# Mutational analysis of a minibinder against Bartonella lysozyme

The surface of Bartonella lysozyme covered by the binder brought together strands and loops from early in the target chain with helices and a loop near its C-terminus. It offered a mixture of aromatic side chains, charged groups and exposed backbone.

Target sequence: MRKISKEGLALIKQWEGLRLHAYEDAIGVWTIDYGHAVQAGEPIIQEGMKIIESQTETILEQDLKQFESTVEQAVTVPLTDQQFATLVSFCYNVGAEAFCNSTLLKKLNKGDYEFVLAELQKWISAGGKRL

Starting binder, 71 residues: DEEIRRRIERLIKNAKEVIEEAKENGVDEIIIEKAELDYNEALRQYRNGEASLWSSRRRFRRILFRAIAQQ

The predicted pose of the binder on its target:
């Protein structure tokens, strides 16, 4: 099973951003860490909860496991480590079902790397480092 | 902080651009209307200070990601 490289994980951390104290998102869902919420499983987040720095990477790595698997199984063309991390981050944010049904995935699997890169650059440049 | 505000402003710009591209590319009008409603409400809350900077950043990211996925 393919895992995100250390360099890819650092990019995801930069793109997602870190919060050590629970906050309520725009639809009322308690969220912490790099975007961990109740849908991702343990730890279950509630008002007033906080985590310490040593917990942050482990929570993120656990949250990413299902999306690493989803991207590896759904993408049928070669990916660099950076491309893999980018797609895992995308899958993490839109959900596995939306990713698997996306036009972006269809075009990627036909080898249209340039279309996929161009669309994802709009997201990545807005959130930080460029590919 | 000023860095997160700059990131939010870029997300706002890029989300609008992708929604407009999706509209021009013939994406279903109901899907576009829902995206525009979410975008406009997110923008109102951000400008009025009704949402934290963290919440606003994540909301605009989700709007952008969903618009990209639907093209």
């Amino acid at each position: 099973m393919r895992k995100i490289s250390k360099e890819g994980l650092a990019l995801i951390k930069q793109w997602e951003g870190l919060r050590l104290h629970a906050y309520e998102d725009a639809i009322g869902v308690w969220t912490i860490d790099y975007g961990h919420a109740v849908q991702a499983g343990e730890p279950i987040i509630q008002e007033g909860m906080k985590i310490i720095e040593s917990q942050t990477e482990t929570i993120l790595e656990q949250d990413l496991k299902q999306f690493e698997s989803t991207v590896e199984q759904a993408v049928t063309v070669p990916l660099t480590d950076q491309q893999f991390a980018t797609l895992v981050s995308f899958c993490y944010n839109v959900g596995a079902e939306a990713f698997c049904n996306s036009t972006l995935l269809k075009k990627l699997n036909k080898g249209d790397y340039e279309f996929v890169l161009a669309e994802l650059q709009k997201w990545i440049s807005a959130g930080g480092k460029r590919l | 902080d000023e860095e997160i505000r700059r990131r939010i402003e870029r997300l706002i710009k890029n989300a609008k651009e992708v929604i407009e591209e999706a509209k021009e590319n013939g994406v279903d009008e109901i899907i576009i209307e829902k995206a525009e409603l979410d975008y406009n409400e997110a923008l109102r809350q951000y400008r009025n200070g009704e949402a934290s900077l963290w919440s606003s950043r994540r909301r605009f990211r989700r709007i952008l990601f969903r618009a990209i996925a639907q093209q």

All structures and binding outcomes described here were computed rather than measured. Each round mutated the baseline, meaning the best binder design up to that point.

## 1. Leucine 64 to asparagine

Mutating leucine 64 to asparagine weakened predicted binding. Leu64, in the binder's third helix, had rested against target Trp123, and the variant could not be placed reliably. A polar amide was probably a poor substitute for hydrocarbon against the indole ring.

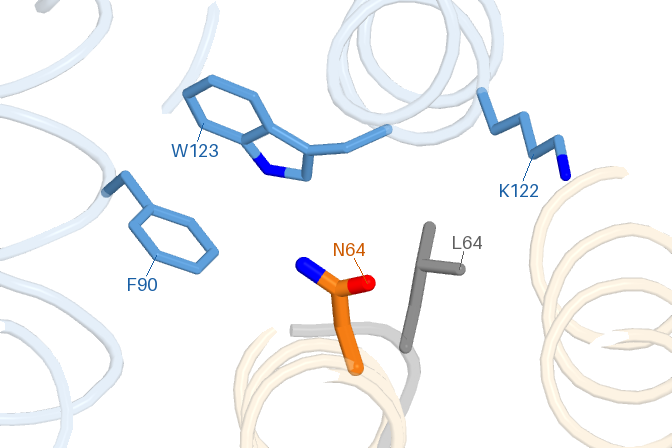
Leucine 64 to asparagine, overlaid on the earlier pose, with the old side chain gray, the new one orange, and target Phe90, Lys122 and Trp123 blue. Only one of the repeated predictions is pictured each time, with dashes for its possible hydrogen bonds; a bond that most other predictions lack is treated as absent in the text.

## 2. Isoleucine 68 to leucine

For isoleucine 68 to leucine, predicted affinity was compromised. Ile68, one turn further along, had contacted target Phe90 and Glu119, whereas the variant had no dependable binding mode. Since the two residues are isomers, shape appeared to matter here as well as hydrophobicity.

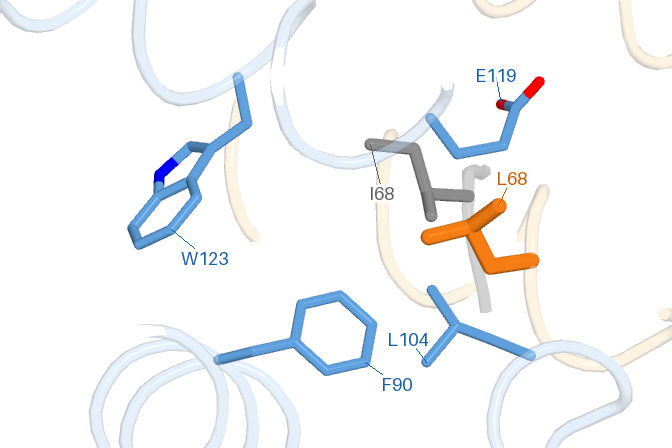
Isoleucine 68 to leucine, overlaid on the earlier pose beside target Phe90, Glu119 and Trp123.

## 3. Glutamate 21 to tryptophan

Changing glutamate 21 to tryptophan was predicted to leave a weaker binder. In the first helix, Glu21 had formed a salt bridge with target Lys122 while lying near the like-charged target Glu119. No convincing complex emerged, perhaps because added bulk and the lost bridge outweighed any relief of repulsion.

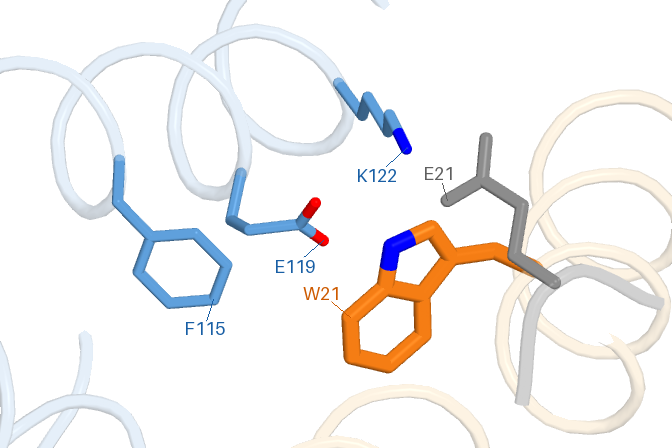
Glutamate 21 to tryptophan, overlaid on the earlier pose near target Phe115, Glu119 and Lys122.

## 4. Mutations at positions 11, 68 and 71

Together, leucine 11 to methionine, isoleucine 68 to asparagine and glutamine 71 to lysine gave a design expected to bind worse. Leu11 had met target Ala126, Ile68 had met target Phe90 and Glu119, and the terminal Gln71 had only grazed the surface. The variant's placement was uncertain, and no single mutation could be blamed.

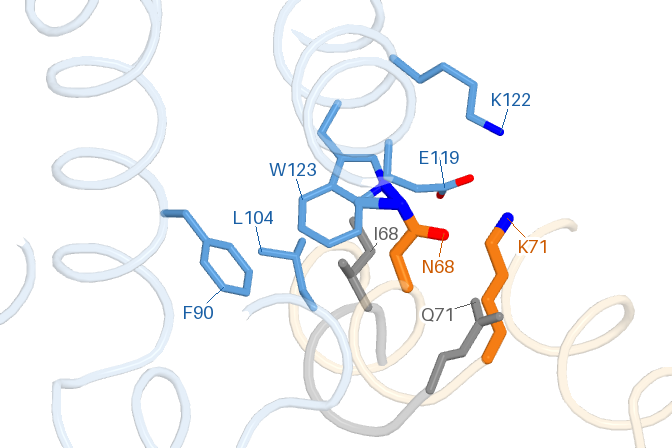
Isoleucine 68 to asparagine and glutamine 71 to lysine, with target Phe90, Glu119 and Trp123.

## 5. Serine 55 to alanine

The serine 55 to alanine variant was predicted to bind more tightly than the baseline and was carried forward. This third-helix position exchanged a hydrogen bond to the backbone of target Ala26 for packing against target Asp25. Binder Trp54 gained contact with target Tyr23, while binder Arg58 lost its interactions with target Glu16 and Tyr23. Alanine's compact shape and helical preference may have outweighed those losses.

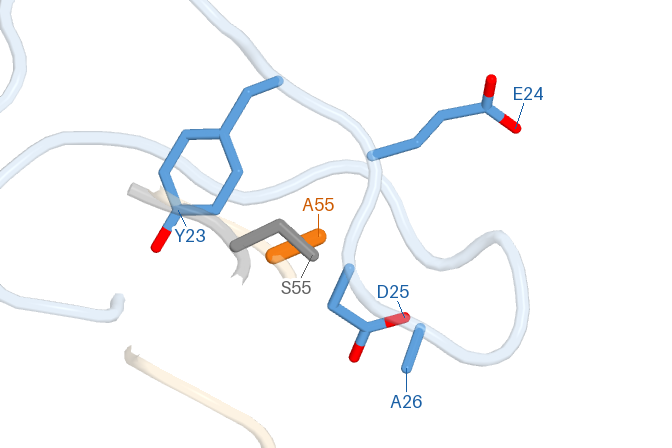
Serine 55 to alanine, beside target Tyr23 through Ala26.

## 6. Arginine 7 to serine

Mutating arginine 7 to serine had essentially no effect on predicted binding. Arg7, in the first helix, had only brushed target Ala126 and Gly127, and serine still brushed Ala126, so there was apparently little to lose. The baseline kept arginine.

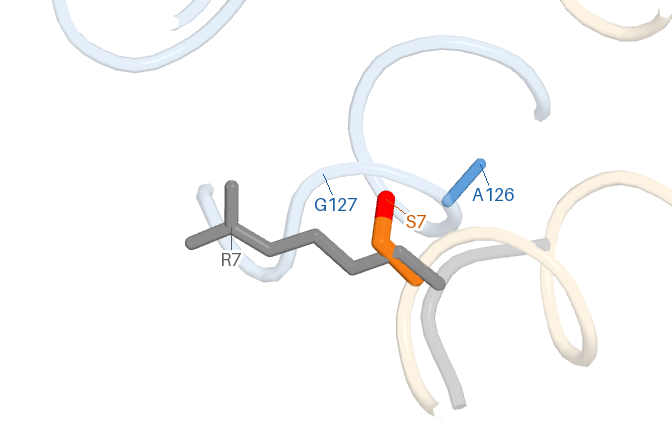
Arginine 7 to serine, near target Ala126 and Gly127.

## 7. Arginine 57 to methionine

With arginine 57 to methionine, computed affinity fell. From the third helix, Arg57 had hydrogen-bonded to the backbone of target Trp15 and Glu16. Methionine scarcely reached Glu16, and its side chain cannot donate such bonds. New hydrogen bonds from binder Arg10 and Arg61 apparently did not compensate.

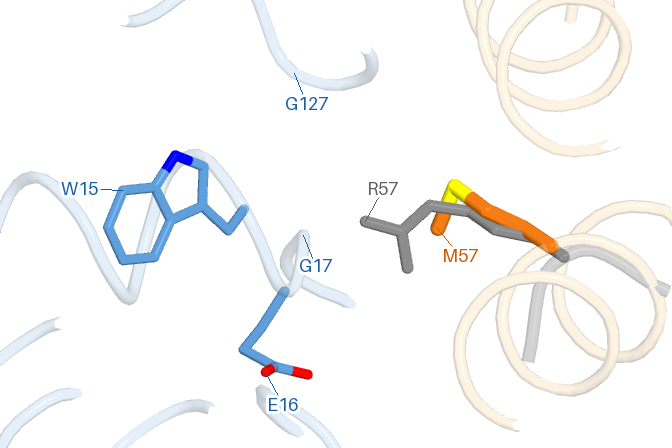
Arginine 57 to methionine, with target Trp15, Glu16 and Gly127.

## 8. Alanine 55 to histidine

Switching alanine 55 to histidine was expected to leave a weaker binder. Alanine had fitted against target Asp25, but the variant found no reliable placement. Alanine's advantage over both serine and histidine suggested a site suited to a small, nonpolar group.

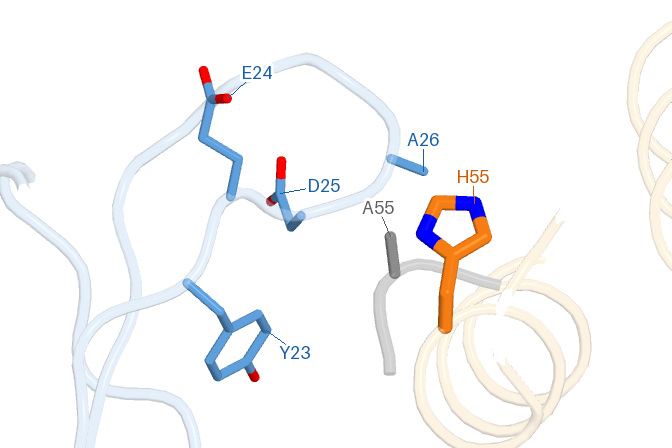
Alanine 55 to histidine, beside target Tyr23 through Ala26.

## 9. Glutamate 3 to tryptophan

Glutamate 3 to tryptophan gave a far worse predicted binder. Glu3, early in the first helix, had made only glancing contact with target Lys129, and the variant's pose was unresolved. So slight a contact did not explain so large a loss.

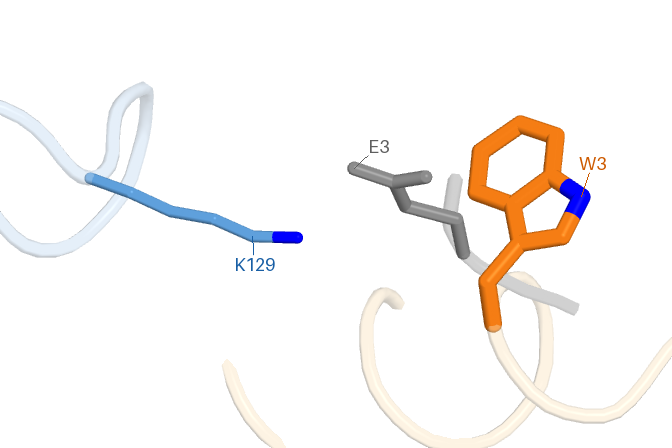
Glutamate 3 to tryptophan, overlaid on the earlier pose near target Lys129.

## 10. Isoleucine 68 to methionine

The isoleucine 68 to methionine variant was modelled as binding less tightly than the baseline. Methionine kept the contacts with target Phe90, Glu119 and Trp123 and added Leu120. However, binder Ala69 lost its backbone hydrogen bond with target Thr103, and binder Trp54 left target Tyr23. The longer side chain may have shifted the helix.

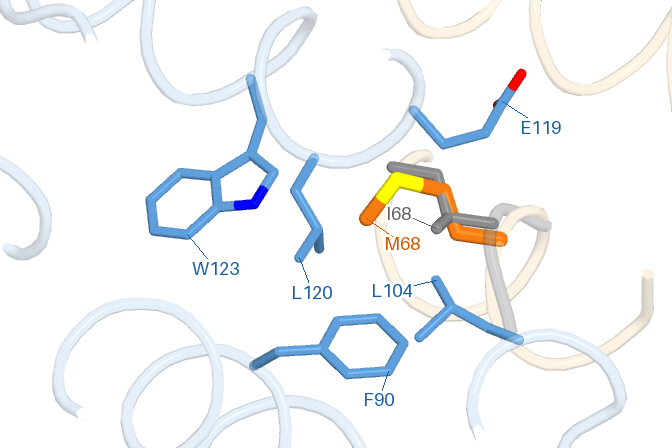
Isoleucine 68 to methionine, among target Phe90, Glu119, Leu120 and Trp123.

## 11. Arginine 58 to phenylalanine

Mutating arginine 58 to phenylalanine greatly weakened predicted binding. In the baseline, this third-helix arginine formed a salt bridge with target Asp25. The variant gave no trustworthy complex, plausibly because a rigid, uncharged ring could not pair with the carboxylate.

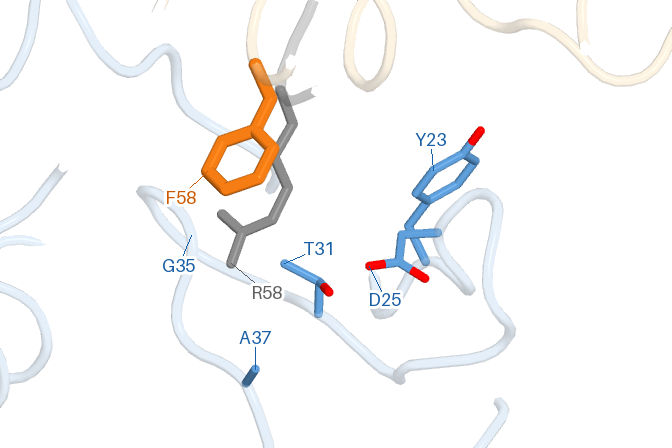
Arginine 58 to phenylalanine, with target Tyr23, Asp25 and Gly35.

## 12. Asparagine 14 to aspartate

For asparagine 14 to aspartate, predicted affinity improved greatly, and the variant became the baseline. Asn14, in the first helix, had hydrogen-bonded to the backbone of target Lys122; aspartate instead lay against target Trp123, as binder Val18 now did. Binder Arg61 and Arg66 gained hydrogen bonds to the target backbone at Ile124 and Val94, respectively. Aspartate formed no salt bridge with the target, so the benefit may have come from this wider resettling.

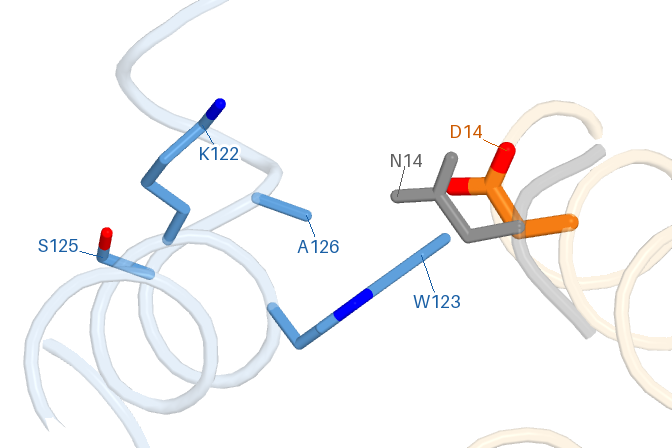
Asparagine 14 to aspartate, near target Lys122, Trp123 and Ser125.

## 13. Mutations at positions 21, 70 and 71

Introducing glutamate 21 to arginine, glutamine 70 to alanine and glutamine 71 to leucine left a weaker predicted binder. Glu21 by now lacked a steady partner, whereas Arg21 formed a salt bridge with target Glu119, albeit near the positive target Lys122. Leu71 retained a backbone hydrogen bond to target Lys107, but position 70 lost its bond to target Thr103. Binder Arg61 and Phe65 also parted from target Ile124, and these losses may have outweighed the new bridge.

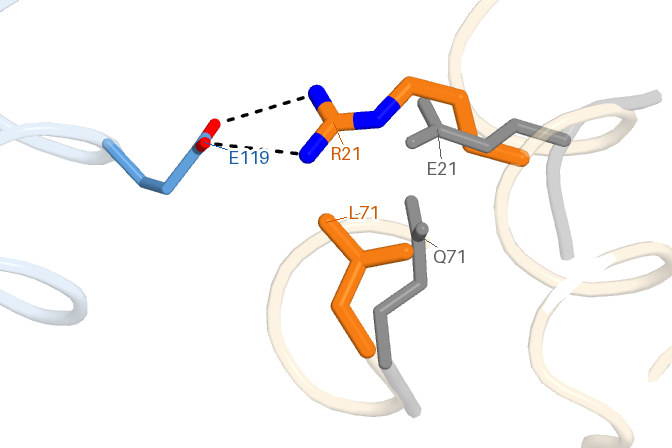
Glutamine 71 to leucine and glutamate 21 to arginine, with target Glu119.

## 14. Mutations at positions 21, 68 and 71

Glutamate 21 to arginine, isoleucine 68 to valine and glutamine 71 to leucine produced a design expected to bind better, and all three were carried forward. Arg21 again paired with target Glu119. Val68 touched target Phe90 and Trp123, where the baseline's isoleucine reached only Trp123, and Leu71 added packing against target Phe115 and Glu119.

Binder Gln70 lost its bond to target Thr103 here too, so that loss alone hardly explained the previous round. The smaller valine may have let the helix end settle closer, although its effect was not isolated.

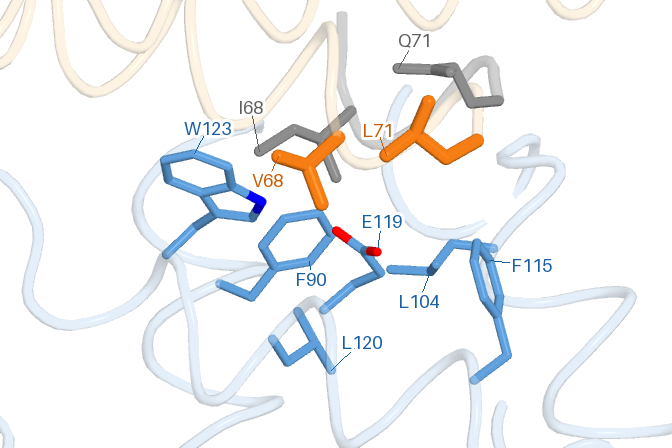
Isoleucine 68 to valine and glutamine 71 to leucine, among target Phe90, Phe115, Glu119 and Trp123.

## 15. Mutations at positions 7, 14 and 17

The variant combining arginine 7 to tyrosine, aspartate 14 to glutamate and glutamate 17 to aspartate was predicted to bind less tightly than the baseline. Arg7 had come to lie along target Gly127, Gly128 and Lys129; tyrosine met Ala126 and Gly127, both of which binder Leu11 lost. Glu14 still touched target Trp123, while position 17 lost its marginal contacts. The ring may have displaced Leu11, but the three mutations' effects could not be separated.

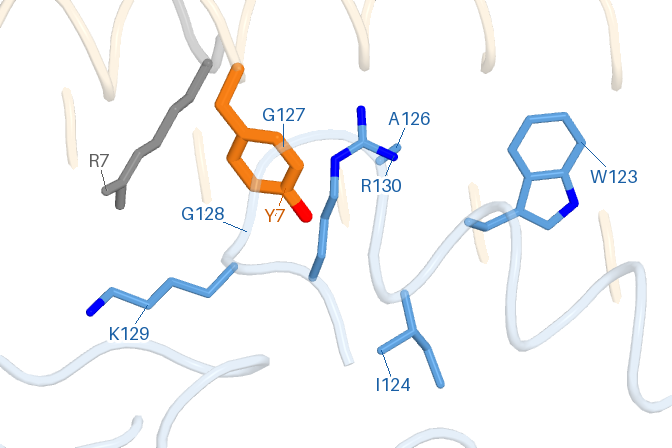
Arginine 7 to tyrosine, beside the target loop from Ala126 to Arg130.

## 16. Alanine 69 to tyrosine

Mutating alanine 69 to tyrosine sharply weakened computed binding. Near the end of the third helix, Ala69 had touched target Phe90 and hydrogen-bonded, backbone to backbone, with target Thr103 and Leu104. Tyrosine contacted target Phe90 and Ser102 but lost that bonding, probably because its bulk held the backbones apart.

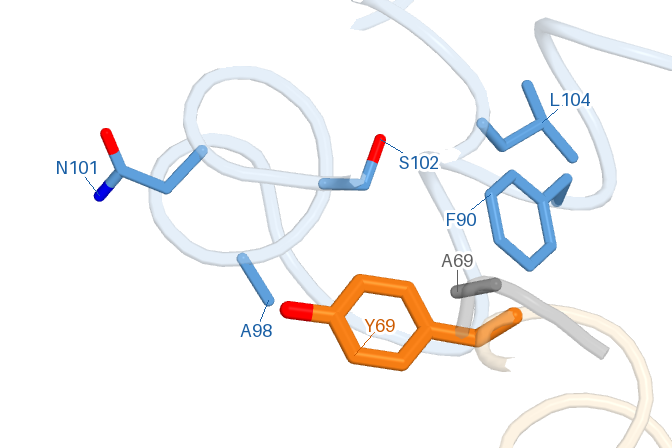
Alanine 69 to tyrosine, with target Phe90, Ser102 and Leu104.

## 17. Arginine 59 to phenylalanine

With arginine 59 to phenylalanine, predicted affinity was severely compromised. Arg59, in the third helix, had leaned on target Ala26, and the variant lacked a well-defined binding mode. That modest contact left the size of the effect unexplained.

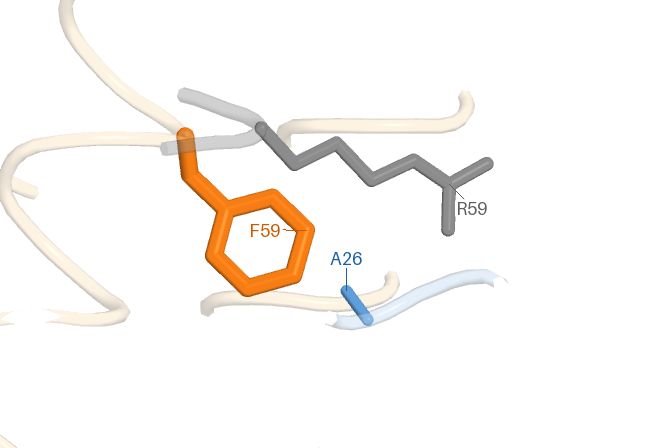
Arginine 59 to phenylalanine, beside target Ala26.

## 18. Arginine 61 to alanine

Changing arginine 61 to alanine was predicted to leave a much weaker binder. From the middle of the third helix, Arg61 had formed a salt bridge with target Glu16 and hydrogen bonds to the backbone of target Ile124 and Ala126. Alanine merely skimmed target Trp15 and Asn93. Arginine's reach and charge had probably let it hold both stretches of the target at once.

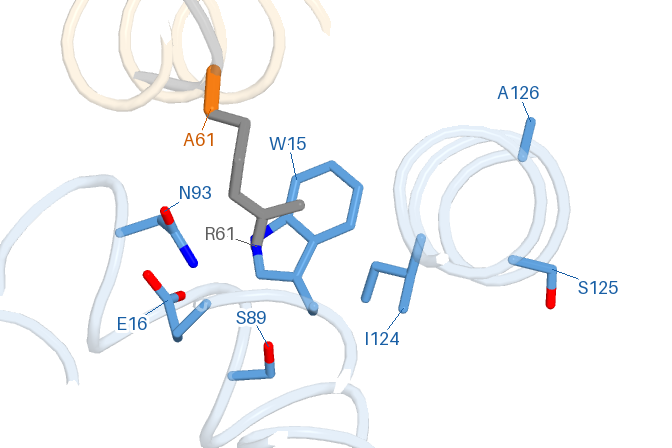
Arginine 61 to alanine, among target Trp15, Glu16, Asn93, Ile124 and Ala126.

## The resulting design and the target's preferences

The best design came from round 14 and was predicted to bind far better than the starting one. It carried asparagine 14 to aspartate, glutamate 21 to arginine, serine 55 to alanine, isoleucine 68 to valine and glutamine 71 to leucine.

Final binder: DEEIRRRIERLIKDAKEVIERAKENGVDEIIIEKAELDYNEALRQYRNGEASLWASRRRFRRILFRAVAQL

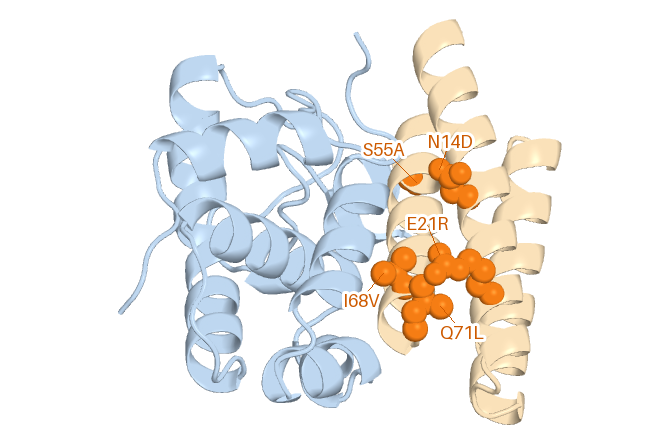
The final complex, with the target pale blue, the binder pale orange and the mutated side chains as orange spheres.

The predictions favored a third helix with two kinds of chemistry. One part needed arginines: binder Arg57 and Arg61 engaged target Glu16 and nearby backbone, and neither Arg58 nor Arg59 tolerated phenylalanine. The other part was hydrophobic, with binder Leu64, Phe65 (never varied) and Val68 covering the patch around target Phe90 and Trp123. Position 68 appeared to prefer a β-branched side chain, and positions 55 and 69 did best as alanine.

In the first helix, the predictions strongly favored aspartate over asparagine at position 14, while Arg21 was supported only in combination with Val68 and Leu71. They disfavored asparagine at position 64, leucine or methionine at 68, and the aromatic rings tried at 3, 21, 55, 58, 59 and 69.